# Mutating a nanobody against a Bacillaceae ester cyclase

The target is an ester cyclase from Bacillaceae.

Target sequence: MSYKEIVQRFHDEVLNERKYENTSEFVSPQFVFCSNNSPASEGMESFRKYMSVFQDGFPDLTFETLHMAEEGDVVYLYWKGSGNNTASLMGMPPTNKYVEIQGISLFELDQGKIKMNRVVFNTVDMFQQLGVNPPQL

Starting nanobody, numbered sequentially along the chain: EVQLVESGGGLVQAGGSLRLSCAASGSISSRLMMRWYRQAPGKQRELVASISKGGRTAYVDSVKGRFTISRDNAENTLYLQMNSLKPEDTAVYYCWDHSGTPGTRGYWGQGTQVTVSS

Predicted structure:
Amino acid sequence: MSYKEIVQRFHDEVLNERKYENTSEFVSPQFVFCSNNSPASEGMESFRKYMSVFQDGFPDLTFETLHMAEEGDVVYLYWKGSGNNTASLMGMPPTNKYVEIQGISLFELDQGKIKMNRVVFNTVDMFQQLGVNPPQL
Amino acid sequence: EVQLVESGGGLVQAGGSLRLSCAASGSISSRLMMRWYRQAPGKQRELVASISKGGRTAYVDSVKGRFTISRDNAENTLYLQMNSLKPEDTAVYYCWDHSGTPGTRGYWGQGTQVTVSS
Repeated sequence: MSYKEIVQRFHDEVLNERKYENTSEFVSPQFVFCSNNSPASEGMESFRKYMSVFQDGFPDLTFETLHMAEEGDVVYLYWKGSGNNTASLMGMPPTNKYVEIQGISLFELDQGKIKMNRVVFNTVDMFQQLGVNPPQL
Repeated sequence: EVQLVESGGGLVQAGGSLRLSCAASGSISSRLMMRWYRQAPGKQRELVASISKGGRTAYVDSVKGRFTISRDNAENTLYLQMNSLKPEDTAVYYCWDHSGTPGTRGYWGQGTQVTVSS
């Protein structure tokens, strides 16, 4: 199974279908995750908590692969994420608005397991589509 | 290009049931997500329910427990079972199929009218 196939199945089965019980098939015990400029977090539990923010606020959230490239042990994934904000997001009431954003994820694999996932996407664009101000930090 | 054809709409009394179908065809869409939307006169089109390719569903609160979305991946068909219908469910119901093409917002059917009389 190619590294691109492993990444695609992780996206489809774990992220899109929410089959987090299958995580050990795809992800190294040493897995780390980084979103934009945030400090890296360790483990799938931290990643799952991060994803739950978006998955809770957008119950129909889905990621579609637009393009994927593989070089050595690294897979680059250009994706489109979309959903309707029909539940509370970051403490804000639902807006019932459709959101569509694009992003790029970098995956580093070792021995057929994902050991690192770095994602970059435009959060300001998301809040502009929702018609709300970003939460203050 | 994706083509979507809805059917099963009609007139029904409050408390009644209808089953909507949407036949999807075409080779462009991955169908990772399919949805039903509705639009009542003078209102914006709103999400009703969604179903992923693997069968994961989500519903808006106003239909939860009364409507059931389902799909048949082999037949490329989307369904909406509508039970305990209320006059406020009166709308044109639209099938929606996901698009992976940047800059497109998915594919819409032409809609089917559902009218719930009191």

All structures and binding effects described here were computed, not measured.

## G54D and G100N

This candidate scored far below the parent and had no reliable docked structure. In the parent, the backbones of binder Gly54 (CDR2) and Gly100 (CDR3) hydrogen-bonded to target Glu17 and Glu64, respectively. Side chains may have crowded these close approaches, and Asp54 may have repelled Glu17.

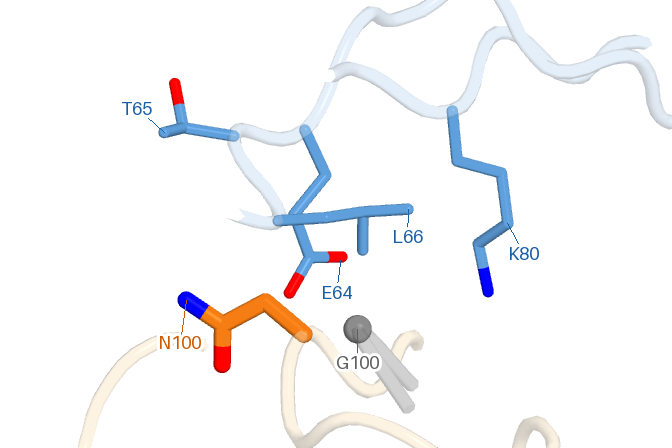
G100N laid onto the parent's pose near target Glu64, Leu66 and Lys80, with the old residue gray, the new one orange and the target blue. Dashes in these pictures mark polar contacts in a single prediction; only those that persist from model to model count as bonds in the text.

## S52R and H98L

Together, these mutations were expected to reduce affinity sharply, and the complex could not be modelled with confidence. Binder Ser52 (CDR2) had hydrogen-bonded to target Glu17, and binder His98 (CDR3) to target Glu64. Leucine cannot make such a bond, while arginine, despite its complementary charge, may have been too long.

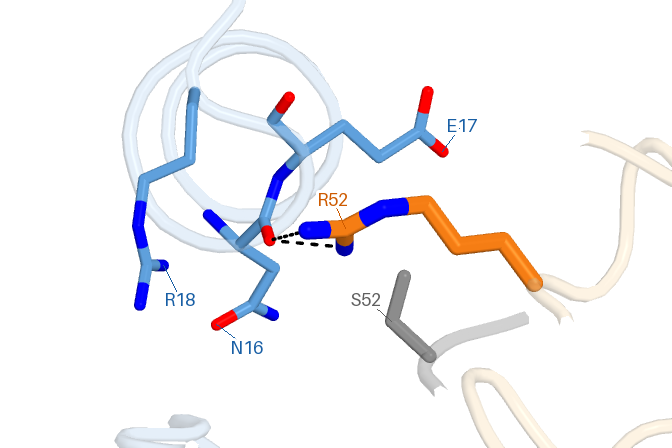
S52R beside target Asn16, Glu17 and Arg18.

## G54H

G54H was predicted to impair binding, and its placement was uncertain. As a single mutation, it suggested that the binder's position 54 tolerated added bulk poorly, perhaps because glycine let the backbone approach target Glu17.

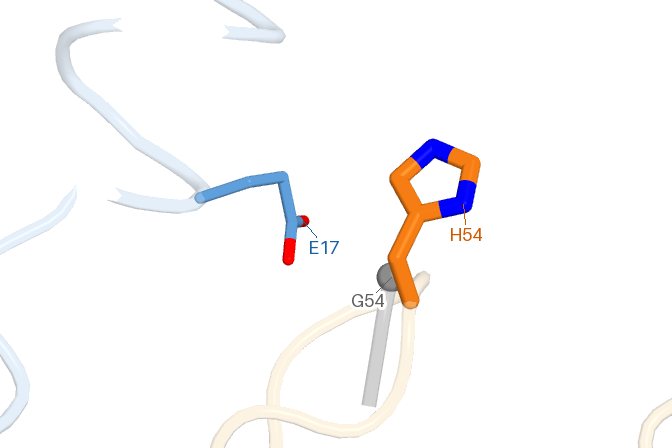
G54H beside target Glu17.

## S30R, L32Y and S52G

The triple mutant scored well below the parent, with no dependable binding mode. In the binder's CDR1, Ser30 had only grazed target Glu64, while Leu32 had rested against it. Both grew larger, and S52G removed the hydroxyl facing target Glu17. Either crowding or the lost hydrogen bond could have been responsible.

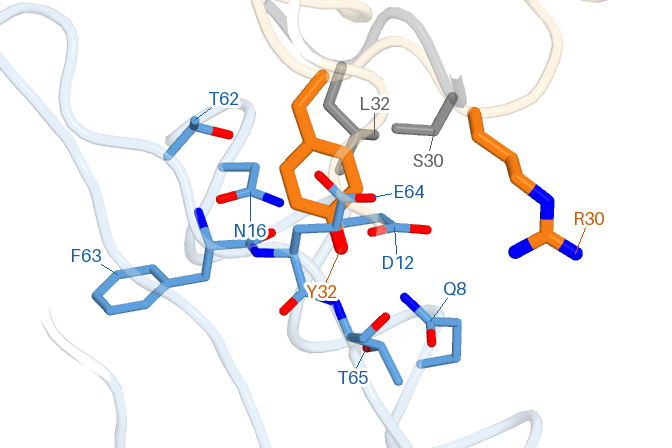
L32Y and S30R laid onto the parent's pose near target Asn16, Thr62 and Glu64.

## A58N

A58N was expected to enhance affinity, and this candidate became the parent. In the binder's CDR2, Asn58 lay against target Pro59 as alanine had, while framework Tyr37 gained contact with target Asn84. The larger, polar side chain may have subtly adjusted the fit.

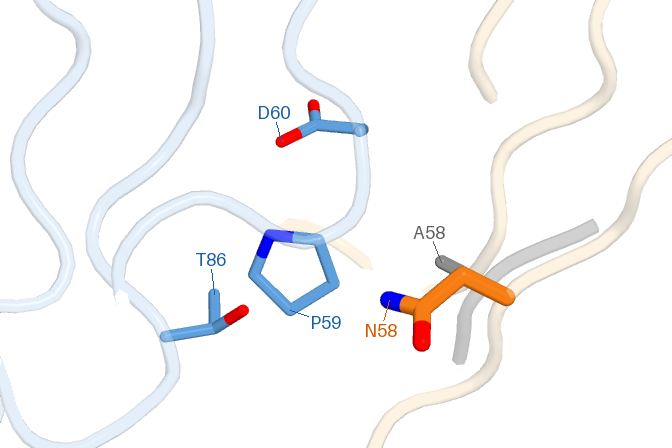
A58N near target Pro59, Asp60 and Thr86.

## L32W, R35Y and K53R

A large loss of affinity was predicted for this combination, which yielded no trustworthy complex. Binder Arg35 (CDR1) had formed a salt bridge with target Asp60 and hydrogen-bonded to its backbone, a dual role that uncharged tyrosine cannot fill. Tryptophan also added bulk where binder Leu32 met target Thr62 and Glu64. Binder Lys53 (CDR2) had scarcely reached target Glu17.

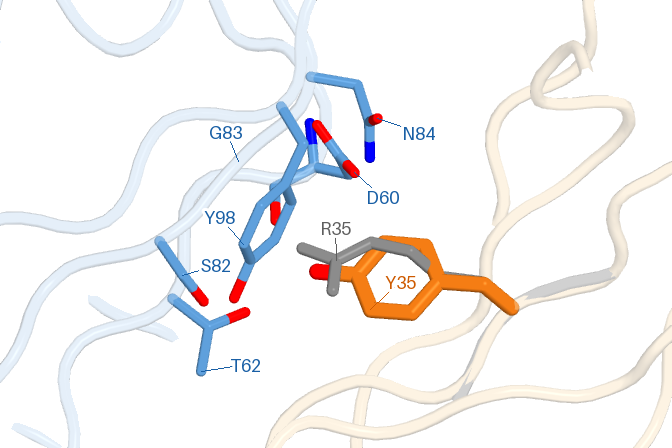
R35Y laid onto the parent's pose near target Asp60, Ser82 and Asn84.

## S50A, G100R and T101S

This candidate scored above the parent, and all three mutations were carried forward. Binder Ala50 (CDR2) brushed target Asp60 as serine had, and binder Arg100, like glycine just before it, only skimmed target Glu64, Leu66 and Lys80. Binder Ser101 (CDR3) kept the backbone hydrogen bond to Lys80, while binder Leu32 lost its packing against target Thr62. These contacts did not explain the gain.

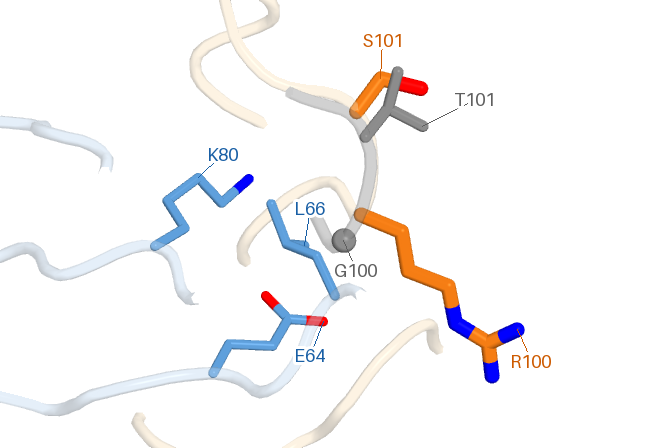
G100R and T101S near target Glu64, Leu66 and Lys80.

## L32T and H98P

The pair was predicted to improve binding and passed into the next parent. Binder Thr32 kept leucine's contact with target Glu64 and also packed against and hydrogen-bonded to target Thr62, so a small hydroxyl-bearing residue seemed to suit this polar strand. Binder Arg35 gained a hydrogen bond to the backbone of target Ser82.

There were losses too. Binder Pro98 gave up histidine's hydrogen bond to Glu64 and its packing on target Lys80. Binder Asn58 lost a hydrogen bond it had by then formed to the backbone of target Pro59, and binder Arg105 stopped packing on target Tyr98. Neither mutation could be credited alone.

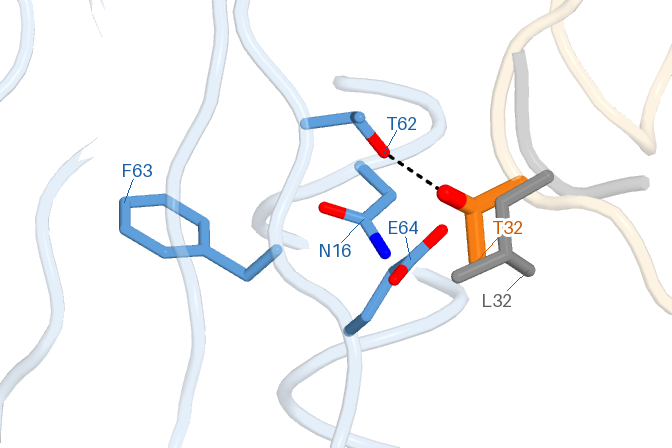
L32T near target Asn16, Thr62 and Glu64.

## R35Q and R100D

These mutations scored far below the parent and left the docking unresolved. Glutamine can donate hydrogen bonds, but lacks the charge and reach with which binder Arg35 had engaged target Asp60 and Ser82. R100D also put a negative charge where the binder lay near target Glu64, which may have compounded the loss.

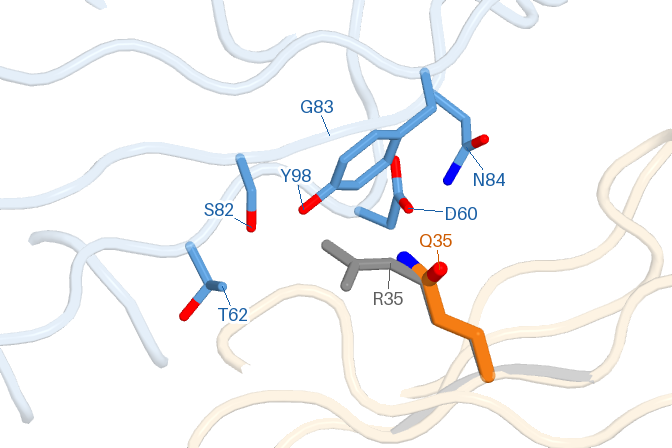
R35Q laid onto the parent's pose near target Asp60, Ser82 and Asn84.

## R35F, S52G and S99V

Binding was predicted to be greatly impaired, and the nanobody shifted on the target. Binder Phe35 merely lay against target Asp60, without arginine's salt bridge or hydrogen bonds. Binder Gly52 lost serine's hydrogen bond to target Glu17, and binder Val99 (CDR3) lost the backbone bond to target Lys80.

Binder Met33 moved from Asp60 to target Asn16 and Glu17, binder Tyr37 switched its hydrogen bond from target Asn84 to Asp60, and binder Thr32 no longer bonded to target Thr62. The lost polar contacts had probably helped fix the binder's orientation.

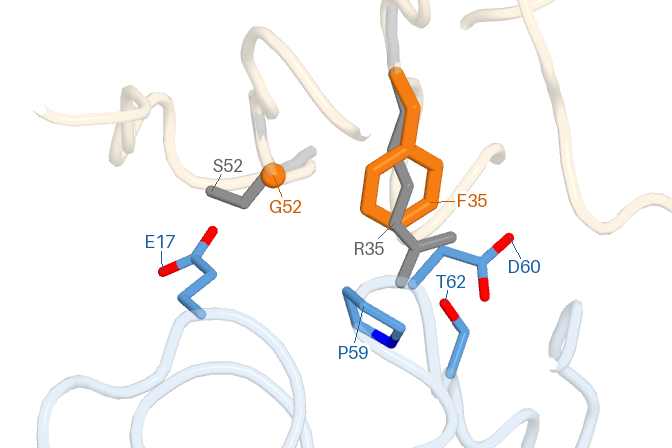
R35F and S52G near target Glu17, Pro59 and Asp60, with the parent laid onto the new pose.

## R35Y, N58K and G103N

This set was expected to reduce affinity greatly, and no convincing complex emerged. Binder Asn58 had rested on target Pro59, and binder Gly103 (CDR3) had hardly met target Gln102. Removing binder Arg35 from target Asp60 and Ser82 was the likeliest cause, though the other mutations may have contributed.

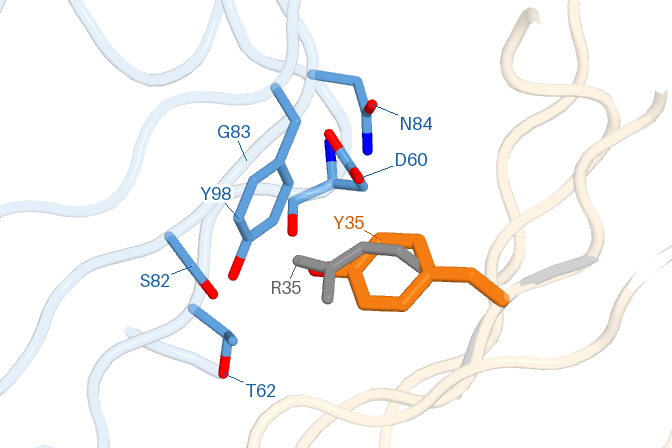
R35Y laid onto the parent's pose near target Asp60, Thr62 and Ser82.

## T32V, R56K and P98T

The candidate scored below the parent. Binder Val32, shaped like threonine but without its hydroxyl, lost the hydrogen bond to target Thr62 and made only light contact. In the binder's CDR2, Lys56 still lay against the like-charged target Arg18, but lost arginine's hydrogen bonds to the backbones of target Asn16 and Pro59. Binder Thr98 touched the target only lightly, as proline had. Binder Asn58 regained its bond to Pro59, apparently too little to compensate.

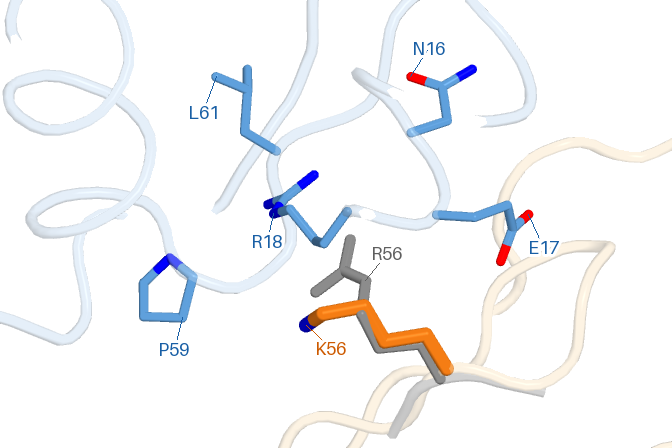
R56K near target Asn16, Arg18 and Pro59.

## T32I, R35Q and R56Q

A steep drop in affinity was expected here, and the binder could not be placed reliably. Isoleucine removed the hydroxyl that bonded to target Thr62, and glutamines replaced the binder arginines that reached target Asp60, Ser82, Asn16 and Pro59. Any relief from removing a positive charge beside target Arg18 was presumably outweighed.

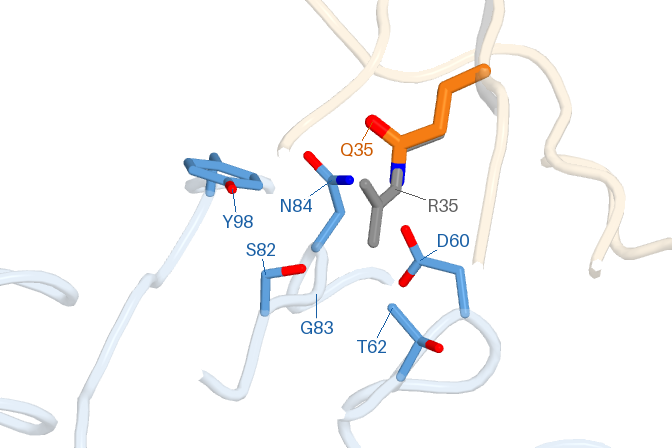
R35Q laid onto the parent's pose near target Asp60, Thr62 and Ser82.

## R35Y, N58Y and S101T

This combination scored far below the parent, without a credible docked arrangement. Binder Ser101 no longer had a persistent target contact to lose. The missing salt bridge from binder Arg35 to target Asp60 was a more plausible cause, perhaps along with the bulk of binder Tyr58 beside target Pro59.

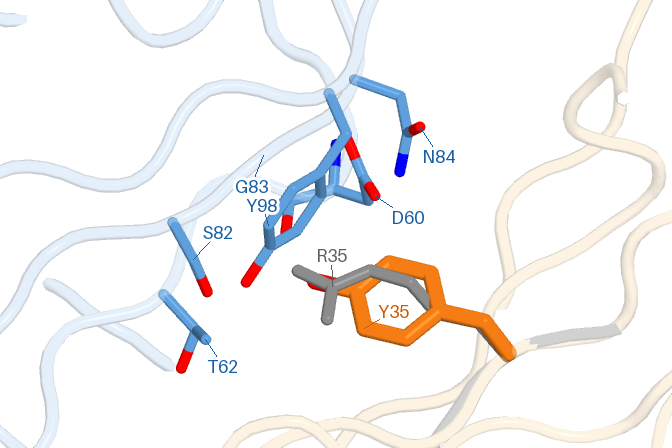
R35Y laid onto the parent's pose near target Asp60, Ser82 and Tyr98.

## P102S

P102S left predicted binding essentially unchanged, and the parent was retained. Neither proline nor serine at this position in the binder's CDR3 made lasting contact with the target, which probably explained the tolerance.

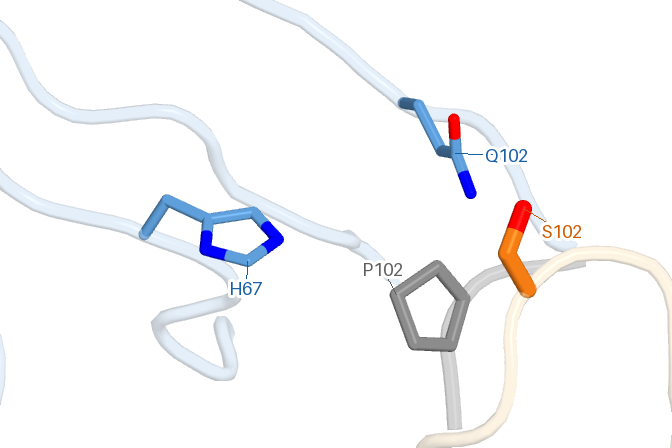
P102S near target His67 and Gln102.

## The resulting nanobody

The best design carried L32T, S50A, A58N, H98P, G100R and T101S. It scored far above the starting nanobody and had a confidently predicted interface.

Final sequence: EVQLVESGGGLVQAGGSLRLSCAASGSISSRTMMRWYRQAPGKQRELVAAISKGGRTNYVDSVKGRFTISRDNAENTLYLQMNSLKPEDTAVYYCWDPSRSPGTRGYWGQGTQVTVSS

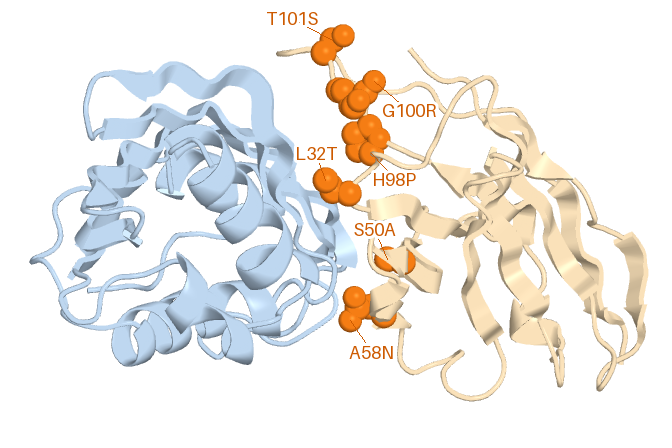
The final complex, with the target pale blue, the binder pale orange and the side chains that differ from the start as orange spheres.

## What this target wants from a binder

The predictions favored a binder that met the target's acidic residues and backbone with well-placed hydrogen-bond donors. Binder Arg35 appeared central, pairing with target Asp60 and bonding to Ser82. Every candidate that replaced it scored far lower, although each carried other mutations too.

Around it, the favored binder had a small hydroxyl-bearing Thr32 at target Thr62, Ser52 and a compact Gly54 at target Glu17, Arg56 reaching the backbones of target Asn16 and Pro59, and Asn58 against Pro59. Binder Arg31 formed a salt bridge with target Glu64, and the backbone of binder Ser99 bonded to target Lys80. Binder Met33, Tyr37, Leu47 and Trp96 supplied packing, though these were never varied.

The predictions argued against bulk at binder position 54 and, less directly, against aromatic residues at 32, uncharged residues at 35, loss of the donors at 32, 52 and 56, and acidic side chains facing target Glu17 or Glu64.